# Designing a minibinder against glycylpeptide N-tetradecanoyltransferase

A loop phenylalanine marks this site on glycylpeptide N-tetradecanoyltransferase, the enzyme that attaches myristate to the N-terminal glycine of proteins. Together with a neighboring helix it forms a hydrophobic patch bordered by charged residues.

Target sequence: MLLLEHKHRQQCYDTQSSMQTEIFSFKEIAVQGLQKKKVGRGYNDSLVDPYLLFNLPREKMMVEINFLCVHKKLRSKRVAPVLIREITRRVNLEGIFQAVYTAGVVLPKPVGTCRYWHRSLNPRKLIEVKFSHLSRNMTMQRTMKLYRLPEAPKTSGLRPMTVKDVPAVHRLLKEYLSLFNLVPVMSPEEVQHWLLPQENIIDTYVVENSDGKLTDLLSFYTLPSTIMNHPVHHSLKAAYSFYNVHTTTTLLDLMGDALILAKAKGFDVFNALDLMENKTFLEKLKFGIGDGNLQYYLYNWKCPSMGSEKVGLVLQ

Starting binder, 67 residues: SDDSIRVEVESVETKRWREDGHKAIRWTITLRISDEDDPNPDNDETFVATFVLYRGILTLTSVKFYS

Here is the predicted structure of the unmutated complex.
């Protein structure tokens, strides 16, 4: 049904089944040899509170693991433990002892589980390529009317982010992310790297009020998809919600404008996880619940599980 | 049998460079797969995996298997 969702997760599924075994083994091996690197305040040599590592004032340097999930050869239980042990040793020599990763499959034990939701922007195309189906008792005409969007966003002062905005975006993001338990800690350079607009990669808009202050931001990144065996449509263009910060504009209005902007840029579907505050807008903006989950995992760090609303980390 | 299979790290090639002003590291890990019940080295297999660490992201970029 959701080909984009399955293609994204399919890149991980078979590899993640093998990785389930190997990630567990990886944790067991690394626990004996790792020293925790502490940043921020209040840490001592006793066992640390894992909640504090992902909230203010505590920070932890981690590597994000990004595997190419089509590698079935990693499913061999004889090869993968040796490989993971060696790459772990190499990463440890660079001073990194913890990792964060996501998977579509369930492994022991996720710190959080999030659900994908999808908002049709071009419902005719999505139905024609069998990405979605007409609901019972709905015509194509009624479906297109249901998902119709205004041609322009409604929030005054909404504009693309520029490099001059980086300090204000950094401050807004840092303050907003303090509401959640699992969050990235970004320098201004990292904010520029991840959020400054780049065509076909990342779109970020800011709201500037009449005083010239930035009050809100929205962002989404691009993942294209290939459509097979269709005479007209060769690909889908998918937008994925990234980080969205609201202080003055409501999150509902901000995300409504994100959909309008994505539609105007030719996106066919807008995707979001039910993390952070996203549950407050998903149904109201006509997102449909997806059939897949994304689980969040920490390597070499014990962390009590959290609800999706406390996950403030989006991995591309 | 699986009990007689041995997997060893044969080599690790490391390359370091800068890309867009940031450090990048590539590890190419070569594993040798042998069978203690079949000591003929011509029957050994080789598994090669390439990892890149760049800007805090560790990516498996290549996997090759030789028999």
């Amino acid at each position: 049904m959701l080909l984009l969702e399955h293609k994204h997760r399919q890149q991980c599924y078979d590899t993640q089944s093998s990785m389930q075994t190997e990630i567990f083994s990886f944790k067991e091996i690394a626990v004996q040899g790792l020293q925790k690197k502490k940043v921020g305040r209040g840490y001592n040599d006793s066992l640390v509170d894992p909640y504090l590592l992902f909230n203010l004032p505590r920070e932890k340097m981690m590597v994000e693991i990004n595997f190419l999930c089509v590698h079935k050869k990693l499913r061999s239980k004889r090869v993968a433990p040796v490989l993971i042990r060696e790459i772990t040793r190499r990463v440890n020599l660079e001073g990194i002892f913890q990792a964060v990763y996501t998977a579509g499959v369930v492994l022991p034990k996720p710190v959080g589980t999030c659900r994908y939701w999808h908002r049709s922007l071009n419902p005719r195309k999505l139905i024609e390529v069998k990405f979605s189906h007409l609901s019972r008792n709905m015509t194509m005409q009624r479906t297109m009317k249901l998902y119709r969007l205004p041609e322009a966003p409604k929030t005054s002062g909404l504009r693309p982010m520029t490099v001059k905005d980086v300090p204000a975006v950094h401050r807004l993001l840092k303050e907003y992310l303090s509401l959640f338990n699992l969050v990235p800690v970004m320098s201004p350079e990292e904010v520029q790297h991840w959020l400054l607009p780049q065509e076909n990669i990342i779109d970020t808009y800011v709201v500037e009020n009449s005083d010239g202050k930035l009050t809100d931001l929205l962002s989404f990144y691009t993942l294209p998809s290939t459509i097979m065996n269709h005479p007209v449509h060769h690909s889908l263009k998918a937008a994925y919600s990234f980080y969205n910060v609201h202080t003055t504009t409501t999150l509902l209005d901000l995300m409504g404008d994100a959909l309008i902007l994505a539609k105007a840029k030719g996106f066919d579907v807008f995707n979001a996880l039910d993390l952070m505050e996203n549950k407050t807008f998903l149904e109201k903006l006509k997102f449909g619940i997806g059939d897949g989950n994304l689980q969040y995992y920490l390597y070499n760090w014990k962390c009590p599980s959290m609800g999706s609303e406390k996950v403030g980390l989006v991995l591309q | 049998s699986d009990d007689s299979i041995r997997v060893e790290v044969e080599s690790v090639e490391t390359k370091r460079w800068r890309e867009d002003g940031h450090k990048a590291i590539r590890w190419t890990i070569t594993l040798r797969i042998s069978d203690e019940d079949d000591p003929n080295p011509d029957n050994d297999e080789t598994f090669v995996a390439t990892f890149v660490l760049y800007r805090g992201i560790l990516t498996l970029t290549s996997v090759k298997f030789y028999s």

The binder lays four strands across the site. Its W27, I29, L31 and F51 cover a surface formed by the target's F67, V82, L83, I87 and V91, while its fourth strand pairs with the target backbone at E64 and N66. All structures and binding changes here come from a computational model, not from measurement. Every mutation is in the binder, and each variant is compared with the current lead, initially the starting design.

1. What does D2Q+F47L do, changing the N-terminal loop and strand 3? Computed binding stays about the same, and neither mutation is kept. Binder D2 only grazes target R78, whereas Q2 forms a backbone hydrogen bond to it. Binder F47 rests against target L74 and V79, but the smaller leucine hardly reaches V79. The binder also shifts, and its L58 loses a backbone hydrogen bond with target N66. The gain and losses may offset one another.

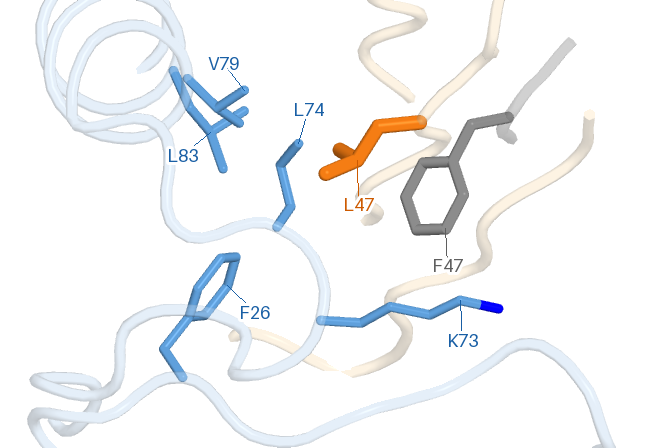
F47L is shown near target L74 and V79, with the old side chain in gray, the new one in orange and target residues in blue. In every panel, a dashed line is a polar contact in that particular model; the discussion ignores those that don't recur across predictions.

2. How does V63A, in strand 4, fare? It is about level by the score and is not adopted. The valine lies against target H71, while alanine makes no lasting contact, and binder V7 also loses its packing against target R78. The H71 contact appears to contribute little.

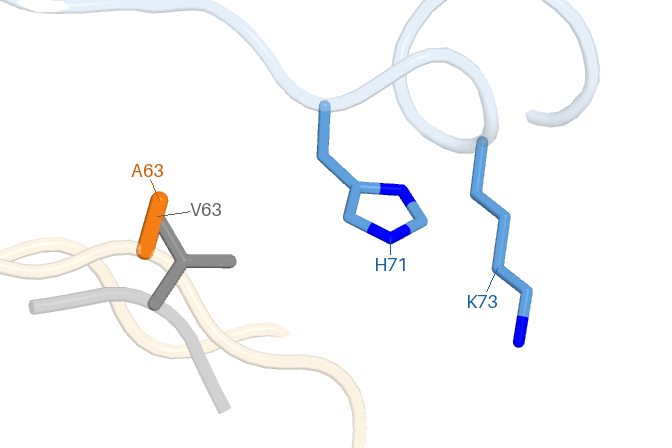
V63A is shown beside target H71 and K73.

3. What follows from I29W, in strand 2? Computed binding goes down sharply, so isoleucine stays. Binder I29 fits against L83, E86 and I87 of the target helix, and with tryptophan the model finds no reliable placement for the binder. The bulky indole probably cannot fit in this closely packed part of the interface.

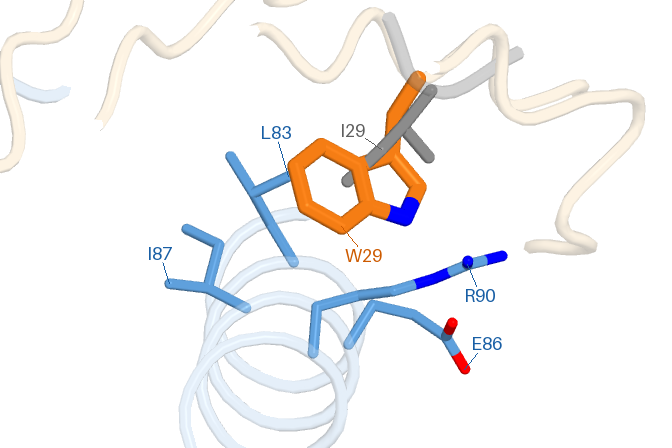
I29W is shown with target L83, E86, I87 and R90.

4. How does V12A+L53F, in strands 1 and 3, compare? This variant is far inferior by the score and is dropped. Binder V12 leans on target E86 and R90, which alanine scarcely reaches. Binder L53 only brushes target V63 and I96, whereas phenylalanine presses against I96. The binder moves, its G56 and L58 lose their backbone hydrogen bonds with target E64, and its I57 no longer packs there. The larger ring may pry the paired backbones apart, although the effects of the two mutations cannot be separated.

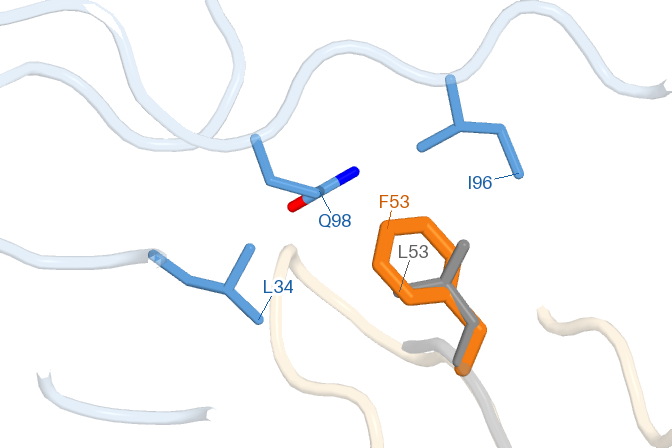
L53F is shown near target L34, I96 and Q98, with the old binder superimposed on the new pose.

5. What happens when A49D puts a charge on strand 3? The model sees little difference, and alanine is retained. Both side chains contact target L83. A carboxylate beside leucine is usually costly, but the binder shifts and its E45 gains a salt bridge with target K73, which may compensate.

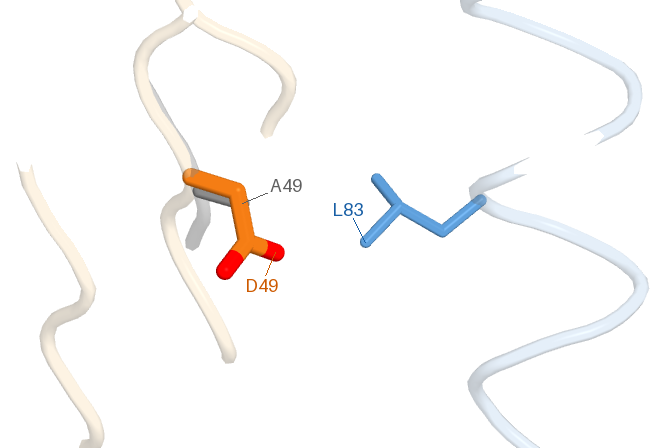
A49D is shown next to target L83.

6. Does V12D, in strand 1, change the prediction? Hardly at all, so the current lead stands. The valine touches target E86 and R90. In a shifted pose, aspartate stays against R90 and forms a salt bridge with it, but also sits near the negative E86. Attraction and repulsion plausibly cancel.

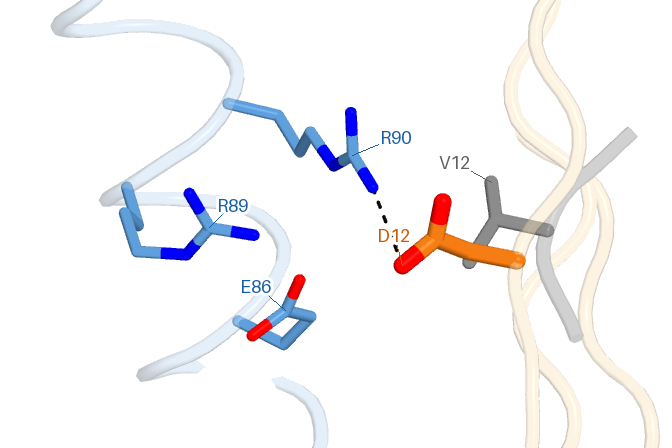
V12D is shown among target E86, R89 and R90.

7. What comes of lengthening an acidic side chain in the N-terminal loop with D2E? The variant performs much like the current lead in silico and is set aside. Where aspartate merely skims target R78, glutamate forms a salt bridge with it as the binder repositions. An ion pair so near a chain end may gain little once competition from water and lost flexibility are counted.

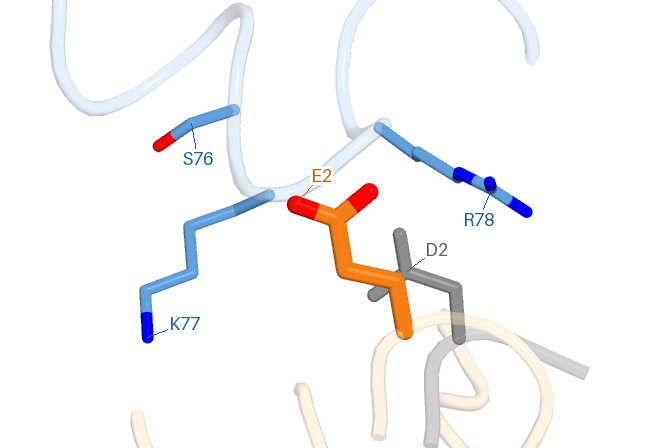
D2E is shown alongside target S76, K77 and R78.

8. How does the model respond to R6N, in strand 1? Computed binding is essentially unchanged, and arginine remains. The pose moves, but neither side chain holds a consistent contact with the target, which probably explains why removing the charge matters so little.

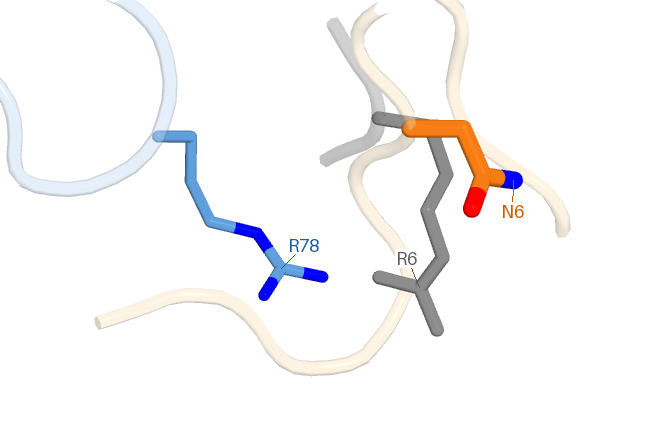
R6N is shown with target R78.

9. What is the effect of V9Y+L58E, in strands 1 and 4? By the model, this variant is much less likely to bind, and it is discarded. Binder V9 lies against target E86, while binder L58 pairs with the backbone of target E64 and N66 and nestles against I87 and V91. The variant has no dependable predicted pose. Burying a charge among those hydrophobic residues is a likely cause, though the bulk of the tyrosine could also contribute.

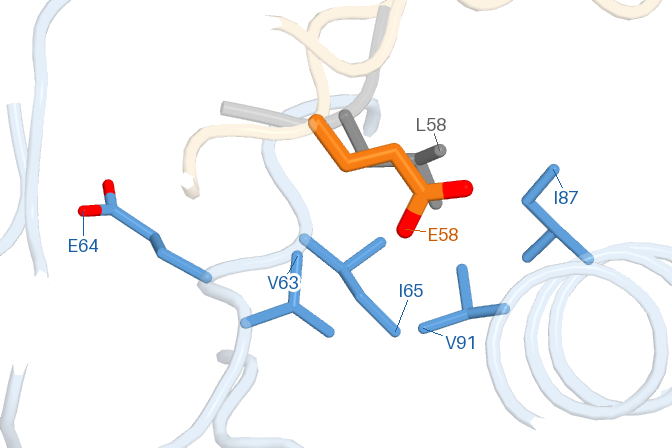
L58E is shown with target V63, E64, I65, I87 and V91.

10. Where does L53K, in strand 3, leave the design? It underperforms badly in silico, so leucine is kept. Binder L53 makes only glancing contact with target V63 and I96, yet with lysine the binder cannot be placed with confidence. Such light contacts do not explain so large a loss, but the hydrophobic surroundings may be a poor home for a charge.

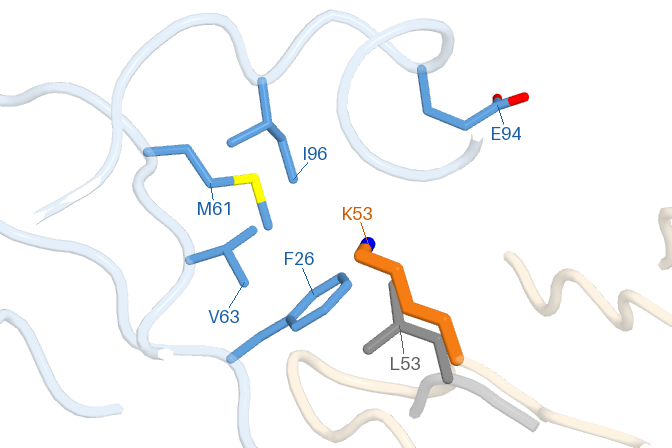
L53K is shown near target F26, M61, V63 and I96.

11. What does V7K do in strand 1? Computed binding goes up, and this variant becomes the current lead. The valine packs against target R78, V79 and V82. Lysine keeps the R78 contact and hydrogen bonds to the backbone of target K77 and R78, while the pose adjusts and binder F65 comes to rest on K77. Lysine might seem ill suited to two basic neighbors, but its long side chain can carry an amino group to their backbone carbonyls, which probably accounts for the gain.

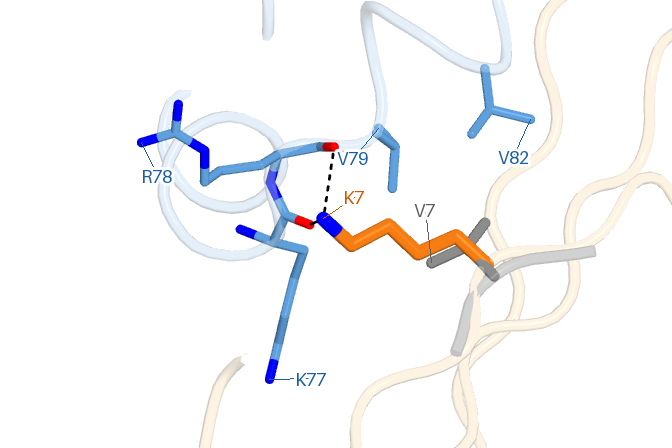
V7K is shown with target K77, R78, V79 and V82.

12. With V7K in place, how does I25W in strand 2 fare? It is computed to be unfavorable and is not carried forward. Like isoleucine, tryptophan lies against target E94, and it adds a hydrogen bond to that residue. However, the binder shifts, its G56 loses the backbone bond to target E64, and its L58 loses those to E64 and N66. The local gain seems too small to pay for the broken pairing.

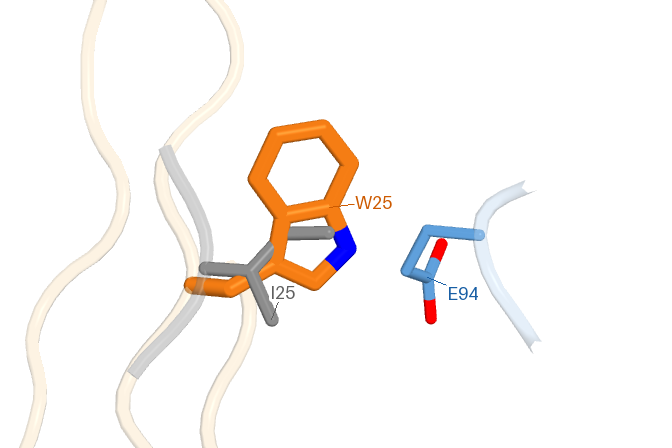
I25W is shown beside target E94.

13. What about R55Q, in the loop between strands 3 and 4? The variant is inferior by the score, so arginine stays. Binder R55 lies against target H193 and hydrogen bonds to it, whereas glutamine only brushes target S25. The shorter, neutral side chain apparently cannot hold this edge of the site.

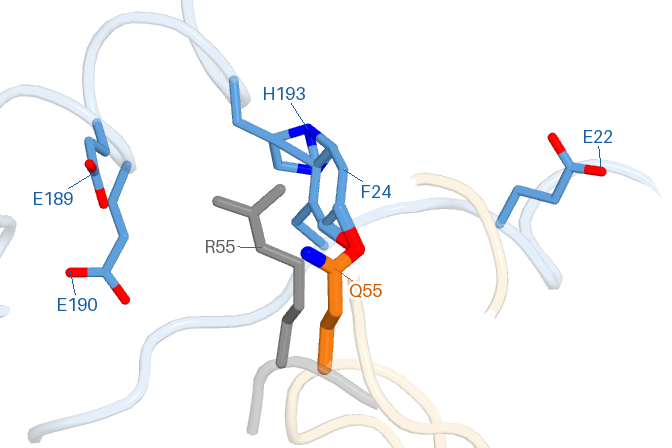
R55Q is shown near target F24, E189, E190 and H193.

14. How does H22Y, in strand 2, turn out? Computed binding goes down, and histidine is retained. Binder H22 hydrogen bonds to target E189, which tyrosine only just contacts. Tyrosine can also donate a hydrogen bond, but its greater length probably puts the donor out of position.

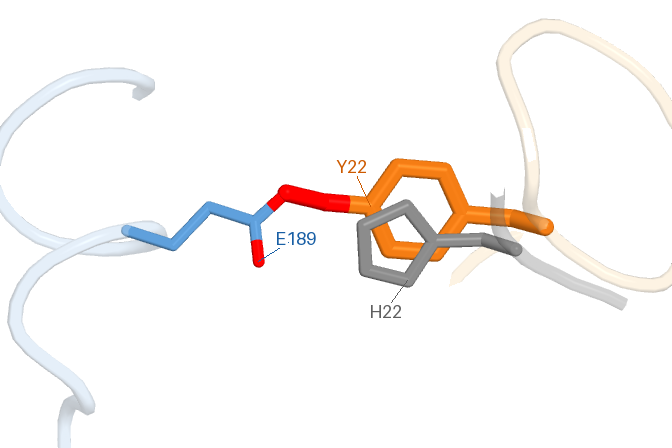
H22Y is shown next to target E189.

15. What results from E45H+G56N, in strand 3 and the following loop? The variant outperforms the current lead in silico and replaces it. Binder E45 has a salt bridge with target K77, while histidine makes no persistent contact. Binder N56 preserves the glycine's backbone bond with target E64, and it also packs against target K27 and hydrogen bonds to that residue's backbone. These added contacts are a plausible source of the gain, but neither mutation is tested alone, so the credit belongs to the pair.

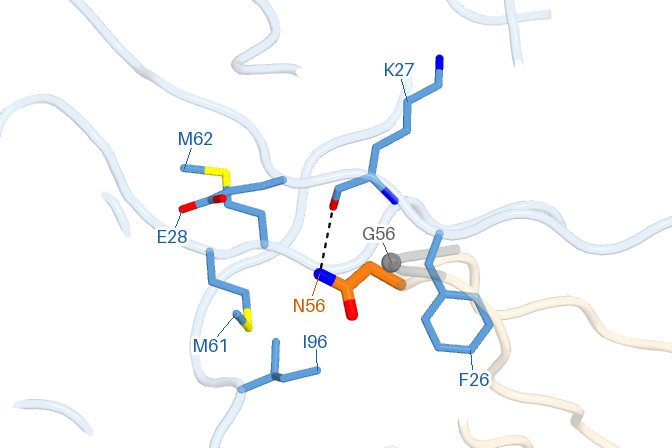
G56N is shown with target F26, K27, E28 and M62.

The best design overall is V7K+E45H+G56N. It is far superior to the start by the score, and its interface is predicted with confidence.

Final sequence: SDDSIRKEVESVETKRWREDGHKAIRWTITLRISDEDDPNPDNDHTFVATFVLYRNILTLTSVKFYS

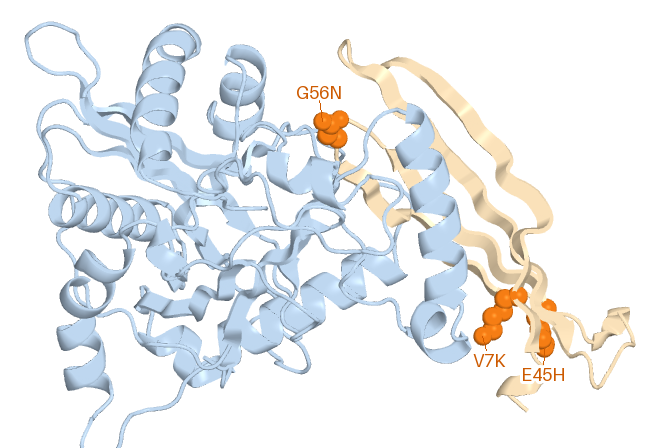
The whole final complex is shown with the target in pale blue, the binder in pale orange and the side chains changed by V7K+E45H+G56N as orange spheres.

Against this target, the predictions favor a hydrophobic core, with binder W27, I29, F51 and L58 covering target F67, L83, I87 and V91. They also favor intact backbone pairing from binder positions 56 and 58 to target E64 and N66. Around that core, they favor polar side chains of suitable reach: lysine at 7 for the backbone of target R78, histidine at 22 for E189, arginine at 55 for H193 and E189, and possibly asparagine at 56 for the backbone of K27.

Binder positions 2, 6, 49 and 63 tolerate the mutations tried, and a new salt bridge does not by itself raise computed binding. The predictions argue against tryptophan at 25 or 29 and lysine at 53. Less certainly, because each is tried only in a pair, they also argue against phenylalanine at 53 and glutamate at 58. Medium-sized aliphatic side chains are the favored choice at all four positions.